Side chain changes in a nanobody against a diphosphohydrolase

The starting design is a 117-residue nanobody with no reliably predicted way of sitting on its target, a dATP/dGTP diphosphohydrolase N-terminal domain-containing protein. Every structure and outcome here is computed, and none comes from a binding measurement.

The target sequence, possibly one domain of the protein: MSLVFAGSYSEITPDQYATPEASLEGRKVGKLPMNLVVEGFPRLKRELARMMQWAAEVKGYLPHDWKKMTVEQFKEAQHRHESKRLLDGPLDDESNLMHLVHEAFNAMAAAEVALTEEAGPR

The starting nanobody: QLQLVESGGGLVQAGGSMRLSCAASGSISNDYMGWHRQAPGKQRELVAAIFNDSTNYDDSVKGRFTISRDNTKNTVYLQMNSLKVEDTAVYYCARSEDGYPNGKWYWGQGTQVTVSS

Here is the predicted structure of the unmutated complex.
């Protein structure tokens, strides 16, 4: 999964315009706050990177192999990790990462694949 | 351990067709199955995958290749049509028992597909 921010918010400031509507300009109507998404999950992103490293080095996956999988497979894996977390404890036996990290990855992957399918071929 | 044996590879002219088979030593009915390929000097890449009734393809083969499965024979197929020289590779049947990232790919021995111009 790529975590590269599509745009860079070095600063979001009402003073970017030389106009008196600084408060309205600071909100930037219609612009998605991409930096909140990119910067909002630093600890989770590190754990996802550890999981992807483990997937490559231990499980033998190539980069982006997950994109060829189905929404159903990700949902099944997500539910399996949830069940193990509730029954067996917070850490996955194979990866030593939190089941919650595995659940988050599977939910994100399912959503990314589903969104790709809705967009259709380009 | 589940064994996967590919067959059907060989030499084919560009524009031709070829069908690969992958016989599994046990049930594959609930498994994520795929075909990967590795061209000389390149990384192995996932070409096509099947899980239950869902299929996915790499963009470079979409419309030309079809993955299918016969659970009664524990066999996965890759029908390759309109073959191009760039499809030349060793093709591997693969199984992932748990899916990404929990599942490891278990590989067959590979079968060479060579597409000549």
């Amino acid at each position: 999964m790529s975590l590269v921010f599509a745009g860079s918010y070095s600063e979001i400031t009402p003073d970017q315009y030389a106009t008196p509507e600084a408060s309205l300009e600071g909100r930037k109507v219609g612009k998605l706050p991409m930096n909140l998404v990119v910067e909002g999950f630093p600890r989770l992103k590190r754990e996802l990177a550890r999981m992807m490293q483990w997937a490559a080095e231990v499980k033998g996956y190539l980069p982006h192999d997950w994109k060829k999988m189905t929404v159903e497979q990700f949902k099944e894996a997500q539910h399996r990790h949830e069940s193990k977390r509730l029954l067996d404890g917070p850490l996955d036996d194979e990866s030593n990462l939190m089941h919650l990290v595995h659940e988050a990855f599977n939910a994100m992957a399912a959503a990314e694949v589903a969104l790709t399918e809705e967009a259709g071929p380009r | 351990q589940l064994q996967l044996v590919e067959s059907g590879g060989g030499l084919v002219q560009a524009g031709g067709s070829m069908r690969l088979s992958c016989a599994a030593s046990g049930s594959i009915s609930n498994d994520y199955m795929g075909w990967h390929r590795q061209a000389p000097g390149k990384q192995r890449e996932l070409v096509a995958a099947i899980f239950n009734d869902s299929t996915n393809y790499d963009d470079s083969v979409k419309g030309r290749f079809t993955i299918s499965r016969d659970n009664t024979k524990n066999t996965v197929y890759l029908q390759m049509n309109s073959l191009k020289v760039e499809d030349t590779a060793v093709y591997y049947c693969a199984r992932s028992e748990d899916g990404y990232p929990n599942g490891k790919w278990y590989w067959g021995q590979g079968t060479q597909v060579t597409v000549s111009s």

Residues are numbered sequentially along each chain, not by an antibody scheme. All changes are in the nanobody, whose binding loops are CDR1, CDR2 and CDR3. Each mutant is built from and compared with the baseline, the best design so far.

The first mutant changes proline 101 to phenylalanine in CDR3, where the proline has no dependable contacts yet. It is a poorer predicted binder. Trading a backbone-constraining ring for an aromatic one leaves the nanobody unsettled, so contacts cannot explain the drop.

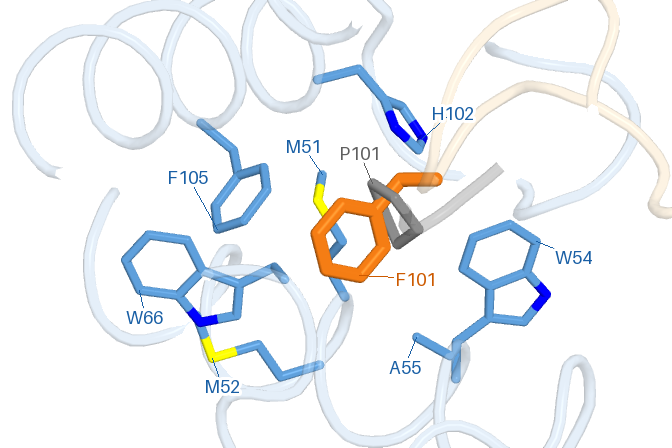
Proline 101 (old, gray) to phenylalanine (new, orange), with target residues including Met51, Trp54 and Ala55 in blue. Throughout, dashed lines are the polar contacts of just the one model drawn; some don't hold up in repeat predictions, and the text doesn't count them.

Next door, asparagine 102, also without defined partners, changes to tryptophan. This is predicted to be harmful. The placement stays uncertain, and a small polar side chain may simply suit this spot better.

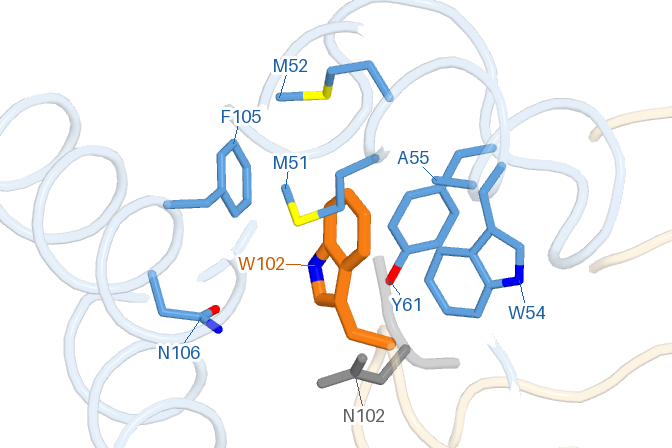
Asparagine 102 to tryptophan, with target Trp54, Tyr61 and Phe105.

Aspartate 98 to tyrosine replaces another CDR3 residue whose contacts are unresolved. The change is predicted to be damaging. No clear binding arrangement emerges to show whether lost charge or added bulk is responsible.

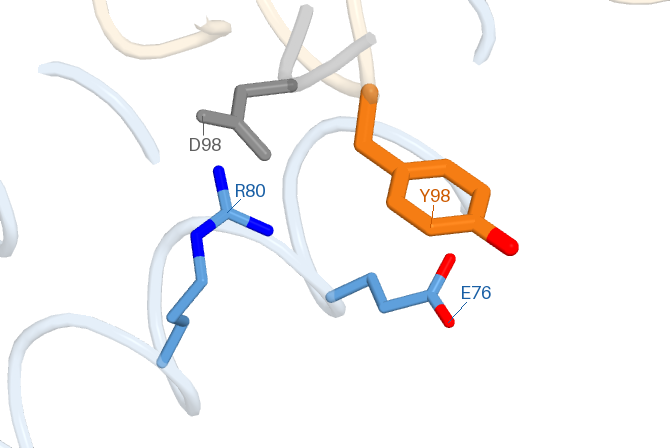
Aspartate 98 to tyrosine, with target Glu76 and Arg80.

In CDR2, serine 54 to threonine adds a methyl group to a residue with no established partners. This is predicted to be helpful, and the mutant becomes the baseline. The nanobody now has a defined position, with its Thr54 resting against target Thr70 and hydrogen bonding to target Glu72. Threonine probably suits this site because it keeps a hydroxyl while offering more surface for packing.

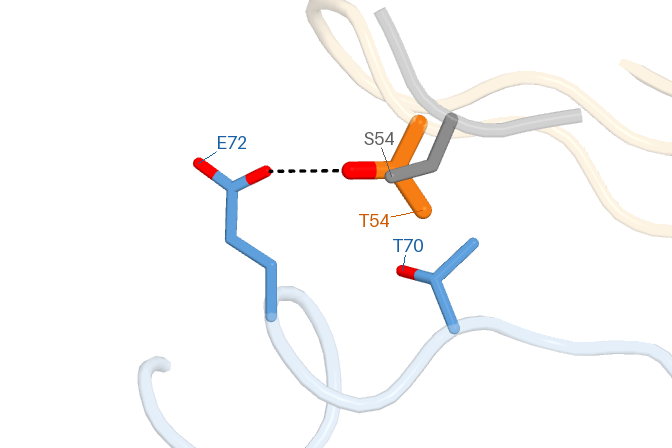
Serine 54 to threonine, with target Thr70 and Glu72.

The next mutant combines alanine 49 to aspartate in CDR2 with serine 96 to glycine in CDR3. The alanine grazes target Lys68, and the serine hydrogen bonds to target Tyr61. Together the changes are predicted to be harmful. The defined placement is lost, perhaps through an awkward charge or a looser loop, but the two effects cannot be separated.

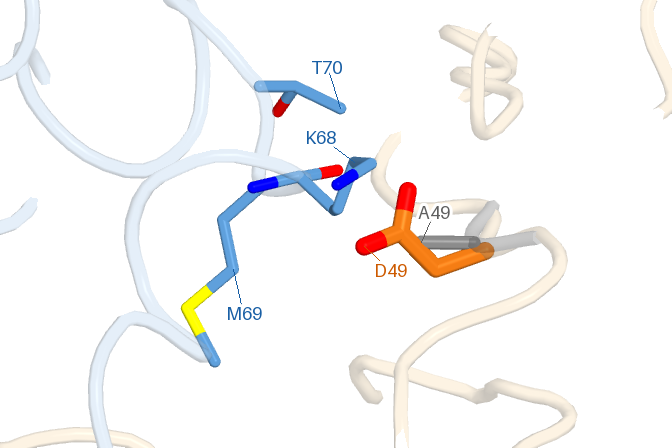
Alanine 49 to aspartate, laid onto the baseline's pose, with target Lys68, Met69 and Thr70.

Phenylalanine 51 to histidine alters a CDR2 ring that lies across target Thr70, Glu72, Gln73 and Glu76. The result is a poorer predicted binder, with no trustworthy docking position. Even polar residues have carbon atoms to pack against, and phenylalanine probably covers them better than the smaller, more polar histidine.

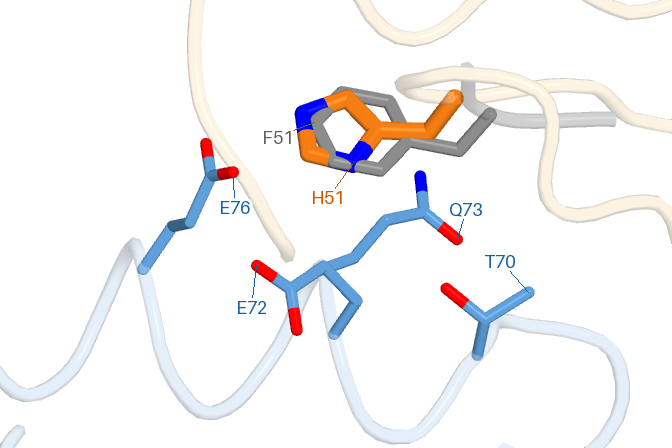
Phenylalanine 51 to histidine, with target Thr70, Glu72, Gln73 and Glu76.

Serine 96 to tryptophan puts a double ring in place of the hydroxyl that bonds to target Tyr61. It is predicted to be damaging. The complex becomes uncertain, which suggests too little room for so large a side chain.

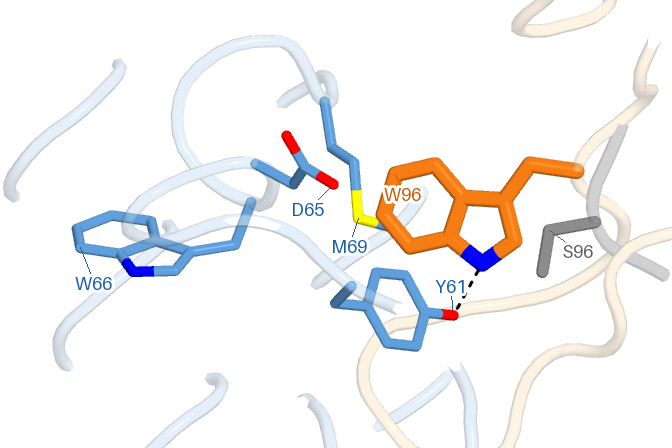
Serine 96 to tryptophan, with target Tyr61, Asp65, Trp66 and Met69.

Serine 96 to valine swaps the same hydroxyl for a compact hydrophobic branch. This is predicted to be tolerated, about level with the baseline, which keeps its serine. Val96 only brushes target Tyr61, and the backbone of binder Tyr100 loses its hydrogen bond to that residue. Gains elsewhere may compensate: binder Asn56 bonds to the backbone of target Lys67, and binder Pro101 meets target His102.

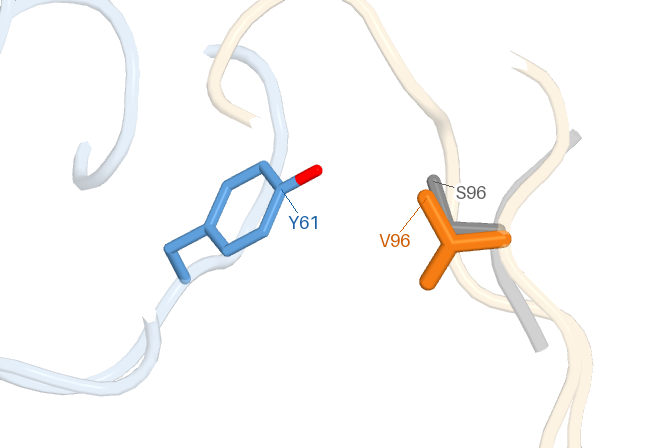
Serine 96 to valine, with target Tyr61.

Alanine 49, in glancing contact with target Lys68, now changes to glutamate. The mutant is a poorer predicted binder and cannot be placed reliably. A nearby lysine does not guarantee a salt bridge, and the acid may be too large or too hard to bury here.

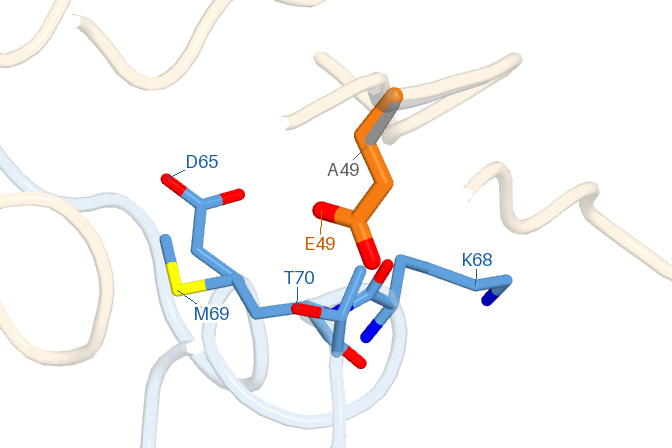
Alanine 49 to glutamate, laid onto the baseline's pose, with target Asp65, Lys68, Met69 and Thr70.

Aspartate 98 to valine comes paired with glycine 99 to tryptophan. Both original residues hydrogen bond through their backbones, to target Arg80 and Tyr61 respectively. The pair is predicted to be very harmful, and the interface loses definition. Either side chain could be pushing this stretch of CDR3 backbone away from its partners.

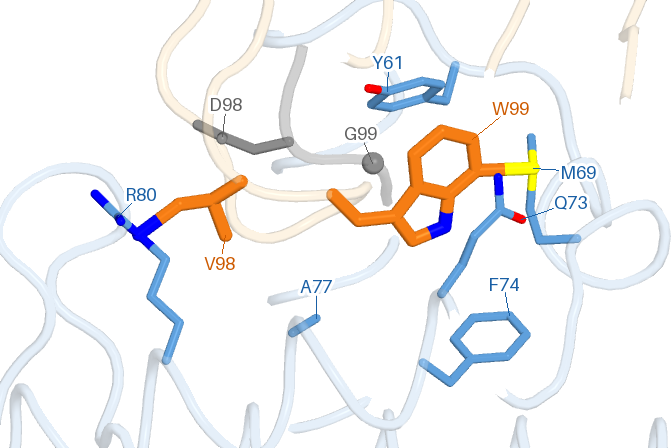
Aspartate 98 to valine and glycine 99 to tryptophan, with target Tyr61, Gln73 and Arg80.

Glycine 103 to tyrosine adds a ring at another CDR3 position whose backbone bonds to target Tyr61. This is predicted to be damaging. No dependable contacts remain, plausibly because the loop needs glycine's small size or unusual backbone angles.

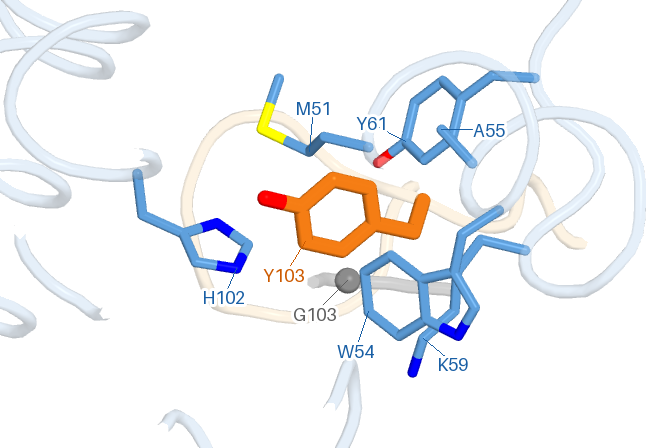
Glycine 103 to tyrosine, laid onto the baseline's pose, with target Trp54, Lys59 and Tyr61.

Phenylalanine 51 to proline and glycine 103 to arginine together alter the packing around target Glu72 and the backbone link to target Tyr61. The combination is a poorer predicted binder with no settled orientation. Losing the aromatic face and crowding CDR3 could each contribute.

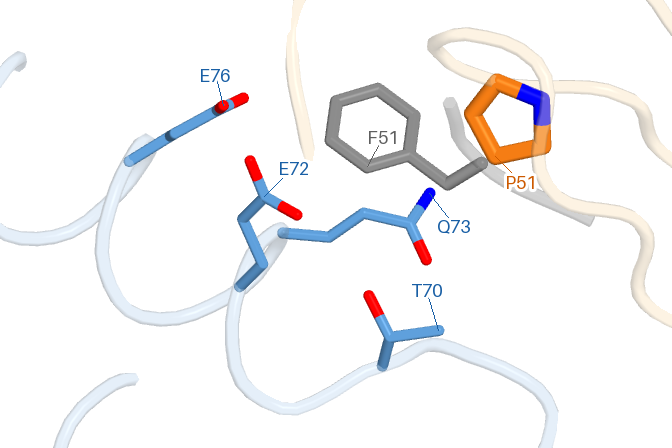
Phenylalanine 51 to proline, with target Thr70, Glu72, Gln73 and Glu76.

Glycine 103 to valine, on its own, puts a shorter side chain at that link to target Tyr61. It is predicted to be harmful, again leaving the placement in doubt. Since valine and tyrosine both set the design back, this position may have little room for any side chain.

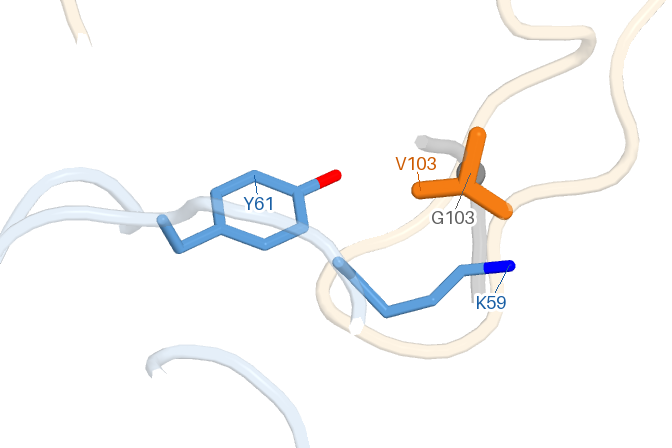
Glycine 103 to valine, with target Lys59 and Tyr61.

Another mutant joins proline 101 to tyrosine with glycine 103 to methionine. In the baseline, the proline nestles against target Met51, Trp54 and Ala55, while the glycine bonds to target Tyr61. This is a far poorer predicted binder, without a credible docked structure. Replacing both proline and glycine probably reshapes the loop, though neither change's share is known.

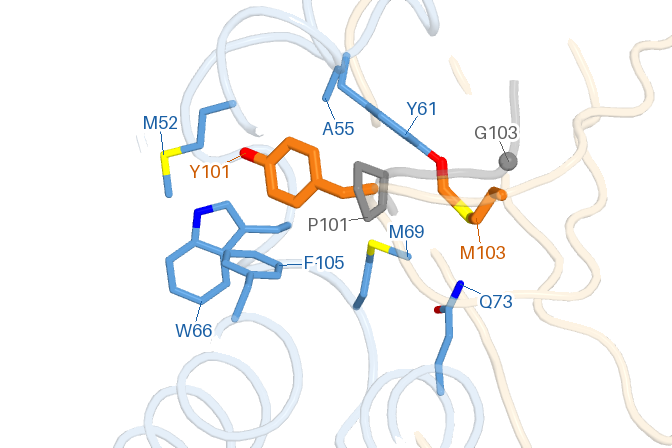
Proline 101 to tyrosine and glycine 103 to methionine, with target Ala55, Tyr61, Trp66 and Phe105.

Aspartate 58 to tryptophan changes a CDR2 residue that leans on target Lys68 and forms a salt bridge with it. The swap is predicted to be damaging. The nanobody's position becomes unclear, likely because a neutral ring cannot replace the charge pairing.

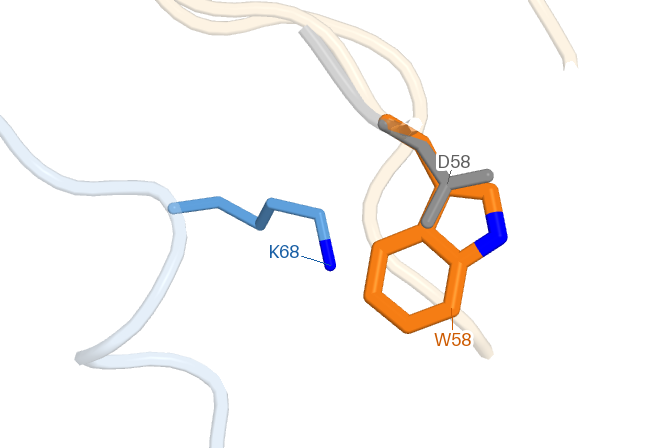
Aspartate 58 to tryptophan, laid onto the baseline's pose, with target Lys68.

Aspartate 98 to isoleucine is next, along with tyrosine 100 to tryptophan. The aspartate's backbone bonds to target Arg80. The tyrosine sits among target Ala55, Tyr61, Trp66, Met69 and Phe105, with a backbone hydrogen bond to that Tyr61. These changes are predicted to be harmful, and no firm interface survives. Tryptophan may overfill the largely hydrophobic pocket, but isoleucine could also be at fault.

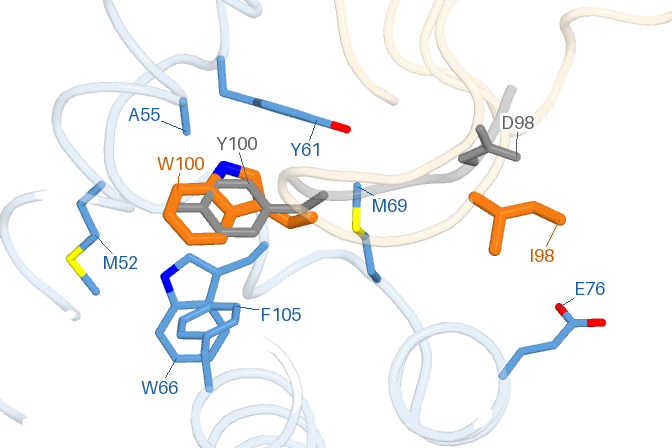
Aspartate 98 to isoleucine and tyrosine 100 to tryptophan, with target Tyr61, Trp66, Glu76 and Phe105.

Serine 96 to asparagine and aspartate 98 to glycine change the residues that bond to target Tyr61 and Arg80, respectively. The pair is predicted to be advantageous, and both join Thr54 in the baseline. Asn96 and the Gly98 backbone keep those hydrogen bonds. Binder Thr54 now bonds to target Thr70 and shifts its packing from there to target Glu72, while binder Asn56 gains a bond to the backbone of target Lys67. Binder Asp59 loses touch with target Pro121, and binder Tyr100 gives up its backbone bond to target Tyr61. Glycine's flexibility or asparagine's longer reach may let the nanobody settle differently, but neither can be credited alone.

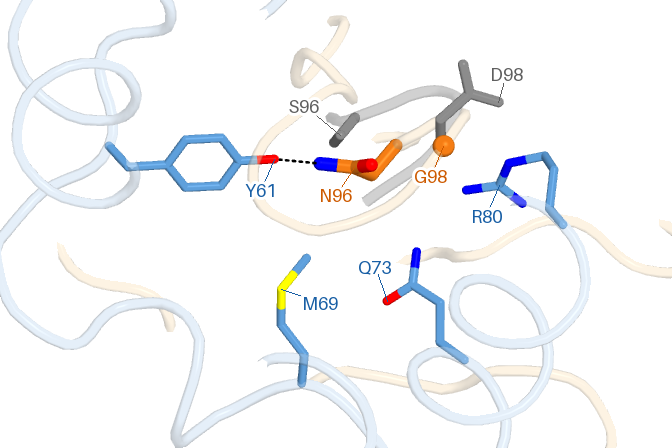
Serine 96 to asparagine and aspartate 98 to glycine, with target Tyr61, Met69, Gln73 and Arg80.

In CDR1, tyrosine 32 to leucine replaces a ring that presses against target Met69 and Gln73. The mutant is a far better predicted binder and becomes the baseline. Leu32 touches the same two residues, and the backbone of binder Gly98 gains a hydrogen bond to target Gln73. Bonds are lost between binder Asn56 and the target Lys68 backbone, and between the binder Gly99 backbone and target Tyr61. The smaller leucine may let CDR3 fit more snugly, though the contacts alone do not explain so large a gain.

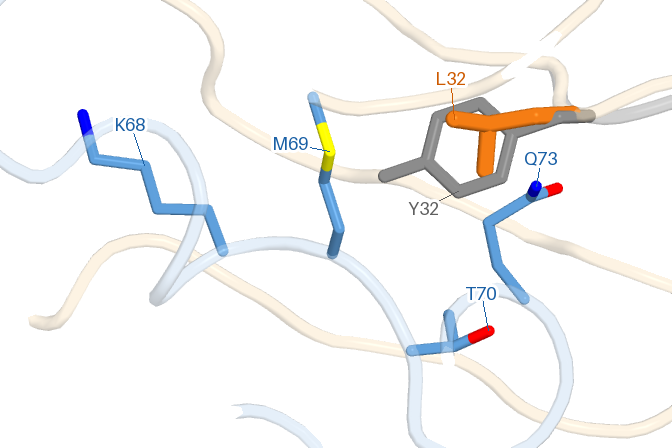
Tyrosine 32 to leucine, with target Lys68, Met69, Thr70 and Gln73.

This design, carrying Leu32, Thr54, Asn96 and Gly98, is the best overall. It is a far better predicted binder than the start, with a confidently modelled interface.

Its sequence: QLQLVESGGGLVQAGGSMRLSCAASGSISNDLMGWHRQAPGKQRELVAAIFNDTTNYDDSVKGRFTISRDNTKNTVYLQMNSLKVEDTAVYYCARNEGGYPNGKWYWGQGTQVTVSS

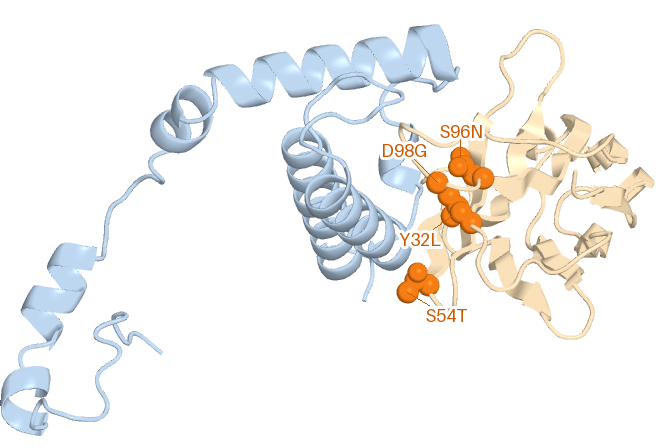
The final complex, with the target pale blue, the nanobody pale orange and side chains that differ from the start as orange spheres.

For this target, the predictions favor a CDR3 that pairs hydrophobic packing with close backbone contact. Binder Tyr100 and Pro101 cover the patch around target Trp54, Ala55 and Trp66, while binder Trp105 lies against target Tyr61 and Met69. Glycines at binder positions 98 and 103 offer backbone hydrogen bonds, and position 96 suits a compact residue beside target Tyr61. Binder Asn102 supplies polar links to target Lys59, Asp92 and Glu94.

Outside CDR3, the predictions favor leucine at binder position 32, phenylalanine at 51, threonine at 54 and an aspartate at 58 to pair with target Lys68. They argue against an acid at binder position 49, against replacing glycine 103, and against introducing large aromatic side chains at 96, 98, 101 or 102.